Client: The target is a bacterial HTH asnC-type domain-containing protein.

Target sequence: MEKLDKLDIAILKILQQDNFTPQRDIGQKIGLSAAAVQRRIKRMKAEGVIKRNISVLNREKIGRPITLFVEVVMESEKAEYIDTTKAIFRSTPEVQQCYYVTGDADFMLIIVVPTMHDYELLTRRIFFGNNYIKHFRTMVAMDLVKVGLDVPLDAVTL

Starting binder: GPLTPQEEAIAAEGLARLAELRDEYKAVKARGPGTEEEKHKIEIKMFDLLLKLKAKSPRAMRVVFKVYDRWIIKLYQ

Folding the sequences together gives this model.
């Protein structure tokens, strides 16, 4: 994989703000032709630097206003138990994000649901119904202060 | 500034409901092991209370949330 240069980073900064920014407009901002911008974006997609493009949805307006953070502790560190549980969480639509973490918990989940009742039903399906899980702890997000997938690209912050 | 009388009433109602849920949680916990799902149902009601209070008055909700935070730490011990 070729190293990212300053112009690649500049393109990525613009795309993270608005992925529909026309390549001509990107080029005008950073001093490249539209064709040069296009070739760099194509390469970054082919090399997997740009993984995918998605829309960010307003959770409340689509009837999913509740966000929960869940710490999960497993009964065992056996790879079979971990892999089975990863597969369950990966395939569960309500689980927006799932991280295998350091510390006292094994997994950290971000869950998005319509109601607390829907969450209760979910917990019976994926937590209480999973013998590999020792216990879990639920925290409700009282406010979504900053929510995003942005990667910081400022060279100063390394 | 100070809460309005309306916000004070919302907070007072919220605190009363929270105290009821605390008593229910304590009763379930006192029955000993095998009550995790029952305790979690009560936690869910506490979360739902806080979310409903926020919709009515964020300032009243913060009063109740402060008591919830202090109280829940003791219950997990």
């Amino acid at each position: 994989m070729e190293k990212l240069d300053k112009l690649d980073i500049a393109i990525l900064k613009i795309l993270q703000q608005d992925n529909f920014t026309p390549q001509r407009d990107i080029g005008q901002k950073i001093g490249l032709s539209a064709a040069a911008v296009q070739r760099r974006i194509k390469r970054m997609k082919a090399e997997g630097v740009i993984k995918r493009n998605i829309s960010v949805l307003n959770r409340e307006k689509i009837g999913r206003p509740i966000t929960l953070f869940v710490e999960v502790v497993m009964e065992s560190e056996k790879a079979e138990y971990i892999d089975t549980t990863k597969a369950i969480f990966r395939s569960t639509p309500e689980v927006q994000q799932c991280y295998y973490v350091t510390g006292d918990a094994d997994f950290m989940l971000i869950i998005v649901v319509p109601t607390m009742h829907d969450y209760e039903l979910l917990t019976r399906r994926i937590f209480f119904g999973n013998n590999y899980i020792k216990h879990f702890r639920t925290m409700v997000a009282m406010d979504l202060v900053k929510v995003g997938l942005d990667v910081p690209l400022d060279a100063v912050t390394l | 500034g100070p809460l309005t009388p309306q916000e004070e009433a919302i907070a007072a109602e919220g605190l009363a409901r929270l105290a009821e849920l605390r008593d229910e949680y304590k009763a379930v916990k006192a029955r000993g092991p095998g009550t995790e799902e029952e305790k979690h149902k009560i936690e869910i009601k506490m979360f739902d209370l806080l979310l409903k209070l926020k919709a009515k008055s964020p300032r009243a909700m913060r009063v109740v949330f402060k008591v919830y935070d202090r109280w829940i730490i003791k219950l997990y011990q």

Consultant: Every structure and binding outcome we discuss is a computed prediction, not a measurement.

Client: The starting binder is our baseline. Its second helix rests F47 against the target's M116, T138 and V140, and L50 against M142. What does F47R/L50S do to binding?

Consultant: It greatly weakens predicted binding, and the mutant has no reliable bound pose. Trading two hydrophobic side chains for a charged one and a small polar one probably spoils the fit to this largely nonpolar surface, though the pair can't show each mutation's share.

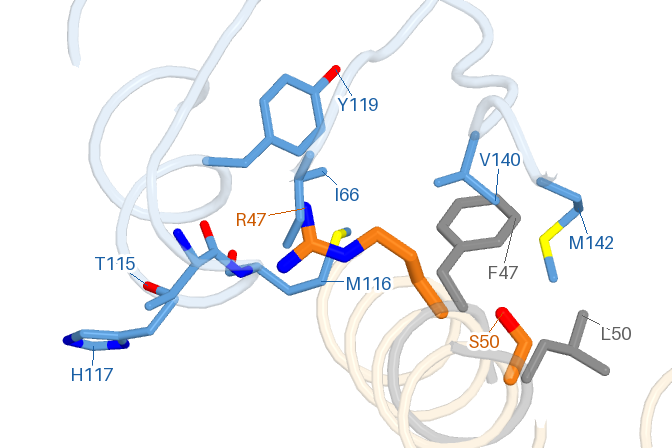
F47R/L50S laid onto the baseline pose near target M116, V140 and M142, with old side chains gray, new ones orange and target residues blue. Here and below, any dashes link polar atoms that lie close in one sampled model; the discussion ignores those that don't recur across predictions.

Client: Earlier in that helix, the binder's E37 lies against target F128. Does E37Q make it a weaker binder?

Consultant: No, predicted binding is about the same. Glutamine keeps the F128 contact, which suggests that the negative charge isn't needed there. The baseline keeps E37.

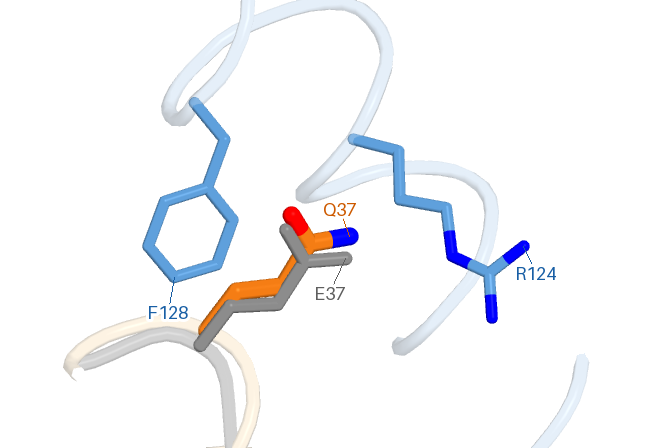
E37Q with target R124 and F128.

Client: Does F47R alone, at the binder position facing target M116, T138 and V140, impair binding?

Consultant: Yes, predicted binding is severely impaired, again with no dependable pose. So arginine does great harm even with the binder's L50 in place. The likely cost is burying a charge where the target offers no opposite charge to pair with it.

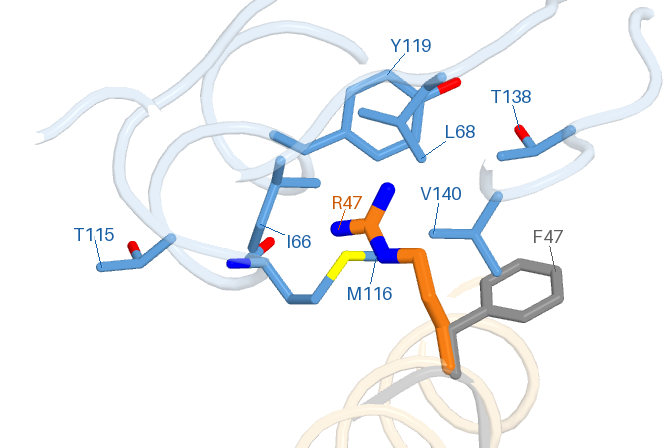
F47R laid onto the baseline pose, with target residues including M116, T138 and V140.

Client: F47D puts a short acidic side chain in place of that same ring. Is binding preserved?

Consultant: No, it's predicted to fall, though less than with arginine, and the pose is too uncertain to read contacts from. With both charges disfavored, this patch seems to need a hydrophobic partner.

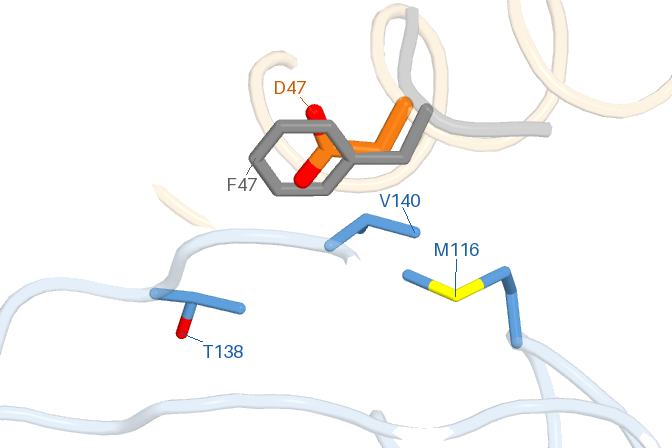
F47D with target M116, T138 and V140.

Client: K54, in the binder's second helix, hydrogen-bonds to the backbone of M142 in a target loop. Any binding benefit from K54R?

Consultant: No predicted benefit, and no harm. Arginine keeps the hydrogen bond and also leans against M142. Either long donor apparently serves, so K54 stays.

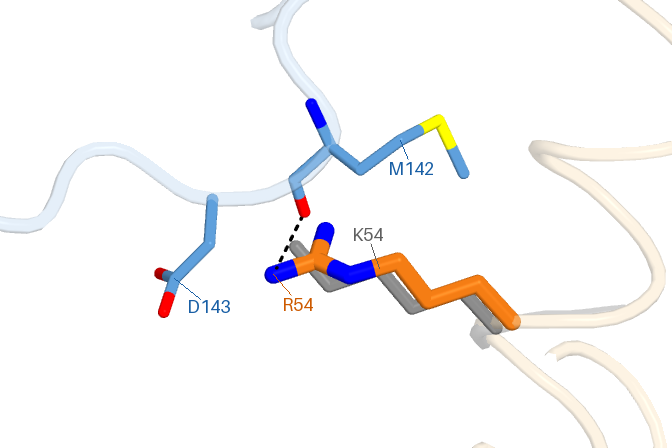
K54R with target M142 and D143.

Client: On the same helix, the binder's H40 sits among target Y119, T123, F128 and F136, while its I44 meets M116, Y119 and E120. What does H40F/I44W do to binding?

Consultant: It's predicted to weaken it. F40 keeps the histidine's neighbors. W44 still touches target M116 and E120, adding H117 and a hydrogen bond to the M116 backbone, but loses Y119. The larger rings may fit poorly against the target's helix, though either mutation could be responsible.

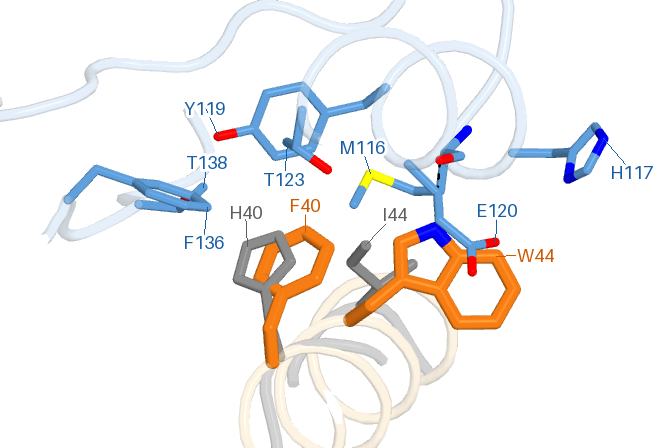
H40F/I44W with target residues including M116, H117, Y119 and F136.

Client: Also in the second helix, the binder's K41 lies near the target's similarly charged R124, and A55 has no lasting target contact. Does K41R/A55E make a weaker binder?

Consultant: No, modelled binding is essentially unchanged. R41 rests on target E120 and forms a salt bridge with it, while E55 finds no regular partner. The target's R124 is still close, so repulsion may offset the new attraction. Neither mutation is kept.

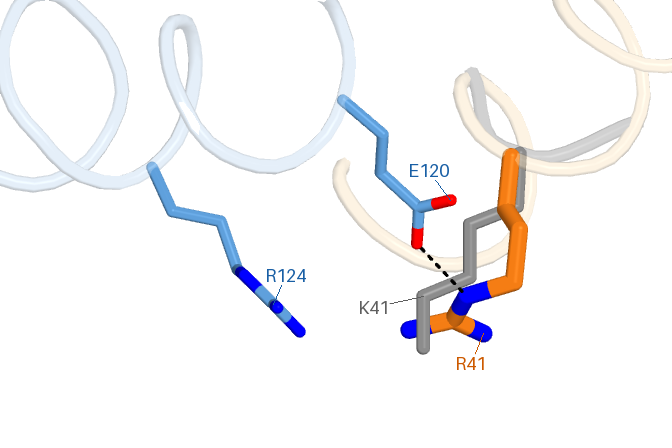
K41R with target E120 and R124.

Client: The binder's E36, on that helix too, only grazes target F128. Does E36I impair binding?

Consultant: No, predicted binding is left intact. Isoleucine also just brushes F128, probably from too far out for its hydrophobic surface to help. The baseline stands.

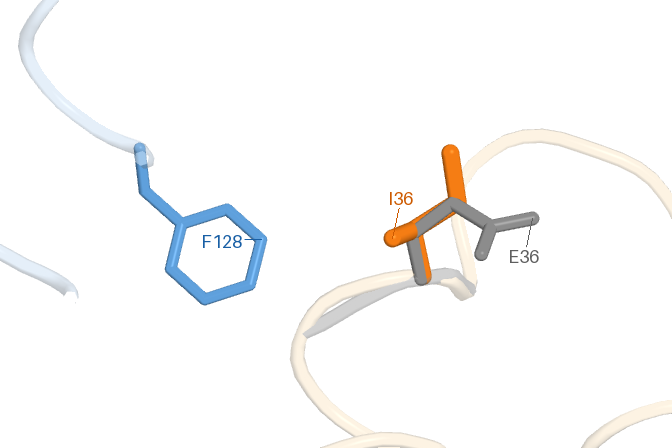
E36I with target F128.

Client: In the binder's third helix, Y76 lies against R137 on a target strand. Is binding preserved in the Y76W mutant?

Consultant: Yes, essentially preserved in the prediction. Tryptophan keeps the R137 contact. Aromatic rings often pair well with arginine, but a larger one seems to add nothing here, and it isn't adopted.

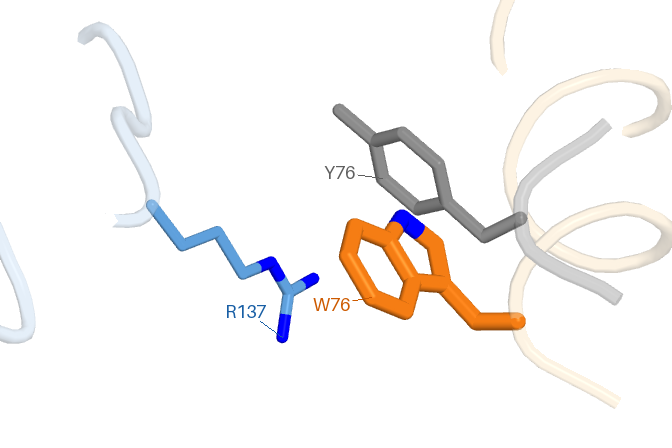
Y76W beside target R137, with the old binder laid onto the new pose.

Client: Back in the binder's second helix, D48 touches target M116 and L50 touches M142. Any benefit from D48P/L50P?

Consultant: None. It's a predicted liability. Both prolines keep those contacts, but the binder's neighboring L51 loses target I66 and M116. Proline lacks the backbone NH that a helix uses for hydrogen bonding, so local distortion may be pulling L51 away.

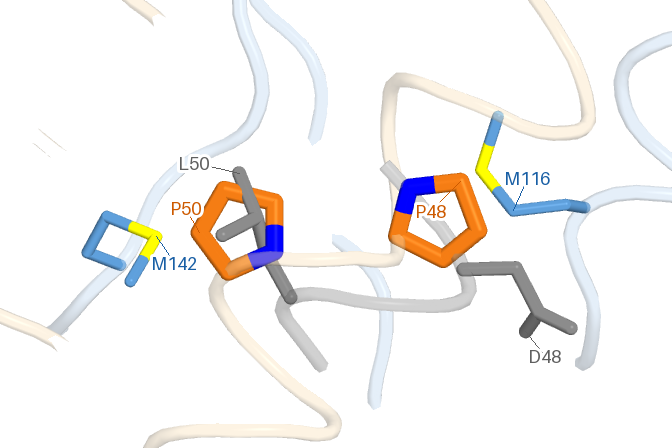
D48P/L50P with target M116 and M142.

Client: What does F47M do to binding, replacing the binder's ring against target M116, T138 and V140?

Consultant: It strengthens predicted binding, and this mutant becomes the baseline. Methionine touches the same target residues. It is hydrophobic like phenylalanine but slimmer and more flexible, so it may settle more comfortably between the target's helix and strand.

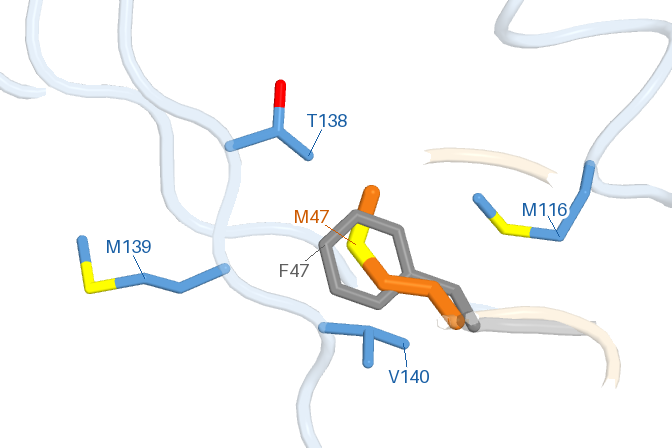
F47M with target M116, T138, M139 and V140.

Client: The binder's I44 contacts target M116, Y119 and E120, and its K54 bonds to the M142 backbone. Does I44L/K54V make the new baseline a weaker binder?

Consultant: Yes, weaker by prediction. L44 keeps the same neighbors, and V54 touches M142, but its side chain can't make the hydrogen bond. Elsewhere, binder L51 loses target M116, while binder K41 gains a salt bridge to E120. The missing hydrogen bond is a plausible cause, but so is a shift in packing around the leucine.

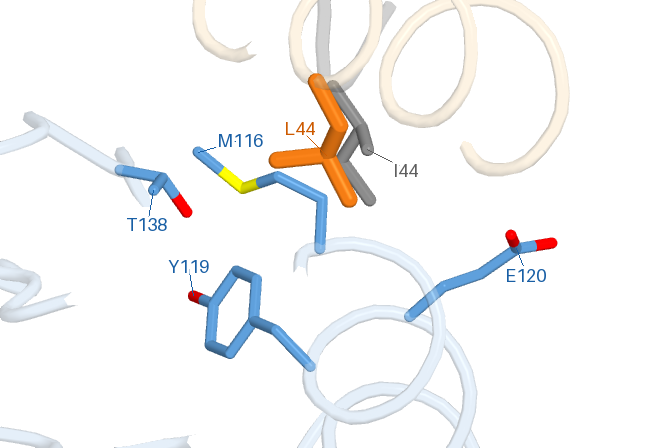
I44L with target M116, Y119, E120 and T138.

Client: In the binder's third helix, F65 makes no consistent target contact and Y76 rests on target R137. Does F65K/Y76R impair binding?

Consultant: No, it improves predicted binding, and both mutations join the baseline. K65 reaches target M142. R76 stays against R137 despite their like charges and hydrogen-bonds to the target backbone at T138, while binder M47 picks up M139. Long side chains may help by reaching more of this strand and loop, but the pair doesn't show which mutation matters.

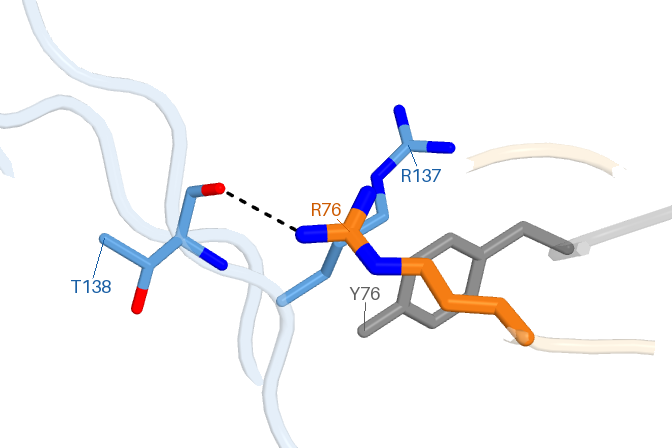
Y76R with target R137 and T138, the old binder laid onto the new pose.

Client: In this baseline, the binder's H40 touches target Y119, F128 and F136 and hydrogen-bonds to T138. Is binding preserved with H40N?

Consultant: Preserved and improved, the prediction says, so H40N is carried forward. Asparagine hydrogen-bonds to target T123 instead and keeps F128 and F136. The Y119 contact goes, as does the one between binder M47 and target M139. A compact amide may simply suit the geometry better, even though it touches less.

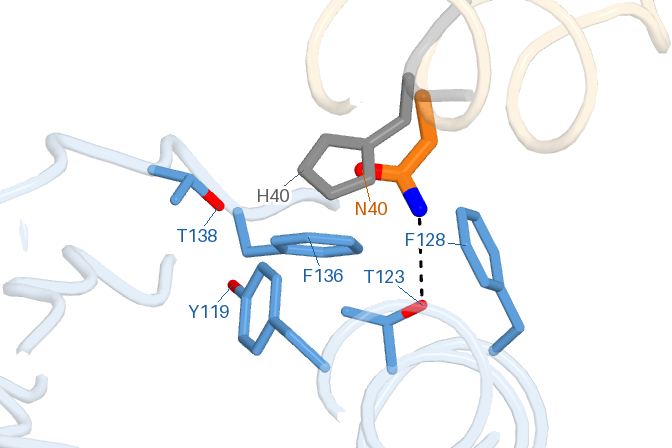
H40N with target Y119, T123, F128, F136 and T138.

Client: The binder's L50 sits against target M142. Any binding benefit from L50Y?

Consultant: None; binding is expected to suffer. Tyrosine still touches M142, but the binder's K65 no longer does. The bulkier ring may disturb how neighboring side chains gather around that methionine.

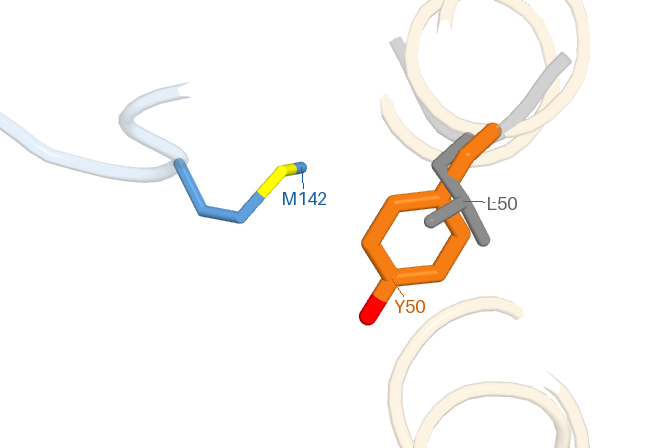
L50Y with target M142.

Client: Next door, the binder's L51 nestles among target I66, M116, V140 and M142. What does L51I do?

Consultant: Nothing notable; computed binding holds steady. Isoleucine loses M142 but keeps the others, so a similarly sized hydrophobic side chain appears sufficient. L51 stays.

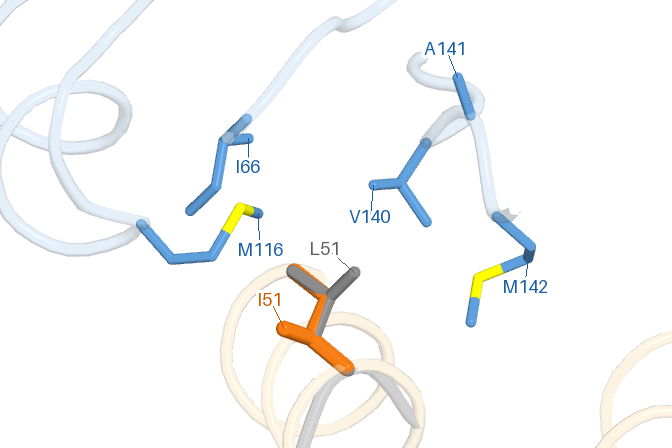
L51I with target I66, M116, V140, A141 and M142.

Client: The binder's R76 lies against target R137 and bonds to the T138 backbone. Does R76W make a weaker binder?

Consultant: No, predicted binding is about the same, and R76 stays. Tryptophan keeps the R137 contact, giving up both the hydrogen bond and the charge repulsion, which may cancel out. Since tryptophan also matches tyrosine in the starting binder, this hints that F65K matters in the earlier pair, though no mutant tests it alone.

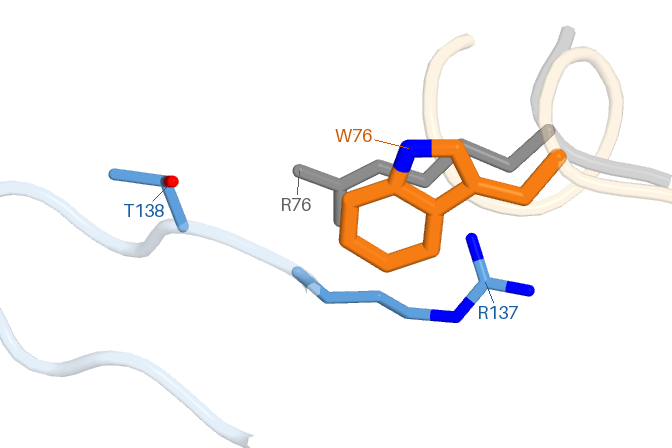
R76W with target R137 and T138.

Client: Neither I10 in the binder's first helix nor K74 in its third keeps contact with the target. Does I10Y/K74E impair binding?

Consultant: No, binding is predicted to remain intact. Neither replacement engages the target consistently, which probably explains why so little changes. They aren't carried forward.

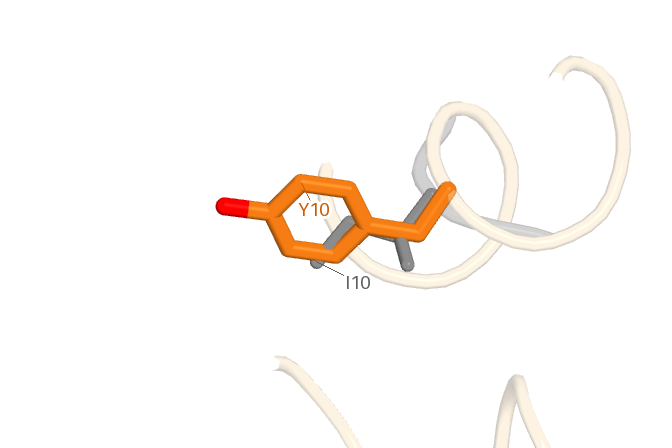
I10Y, with no target residue near enough to draw.

Client: The binder's M47 fits against target M116, T138 and V140. Is binding preserved in the M47Y mutant?

Consultant: No, predicted binding is sharply reduced. Tyrosine keeps those neighbors and even adds a hydrogen bond to the T138 backbone, so the contacts alone don't explain the drop. Perhaps a rigid ring lengthened by a polar hydroxyl fits badly in a site that already prefers methionine to phenylalanine.

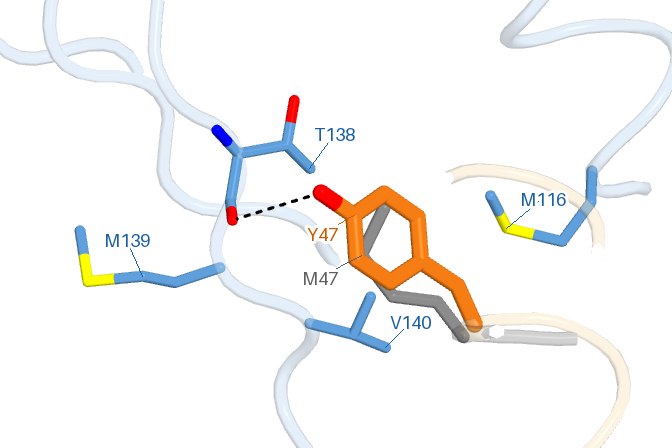
M47Y with target M116, T138, M139 and V140.

Client: Which design comes out best overall?

Consultant: The one carrying H40N/F47M/F65K/Y76R. It is predicted to bind far better than the starting binder, and its interface is modelled with confidence.

Final sequence: GPLTPQEEAIAAEGLARLAELRDEYKAVKARGPGTEEEKNKIEIKMMDLLLKLKAKSPRAMRVVKKVYDRWIIKLRQ

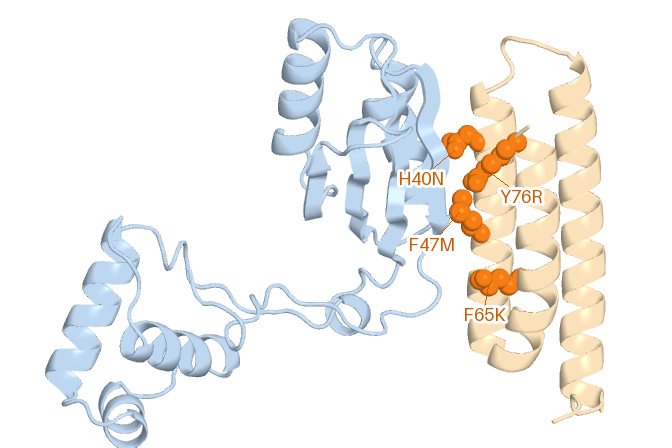
The whole final complex, with the target pale blue, the binder pale orange and the side chains that differ from the start as orange spheres.

Client: So what does this target want from a binder?

Consultant: The predictions favor a helix that lays hydrophobic side chains across the target's I66, M116, Y119, V140 and M142. The binder's I44, M47, L50 and L51 form that core. Position 47 is especially selective, with methionine preferred to phenylalanine, whereas 51 accepts leucine or isoleucine.

Around the core, they favor a compact polar side chain at binder position 40, where asparagine bonds to target T123 beside F128 and F136. Lysine or arginine at 54 can bond to the target's M142 backbone. On the binder's third helix, K65 and R76 are favored as a pair, meeting target M142 and R137 respectively, though tryptophan does about as well at 76. The mutations at binder positions 10, 36, 37, 41, 55 and 74 make little predicted difference.

The predictions argue against arginine, aspartate or tyrosine at binder position 47, tyrosine at 50, and prolines within the contact helix. They also disfavor large aromatics at 40 and 44 together, and the I44L/K54V pair, which gives up the hydrogen bond to the target's loop.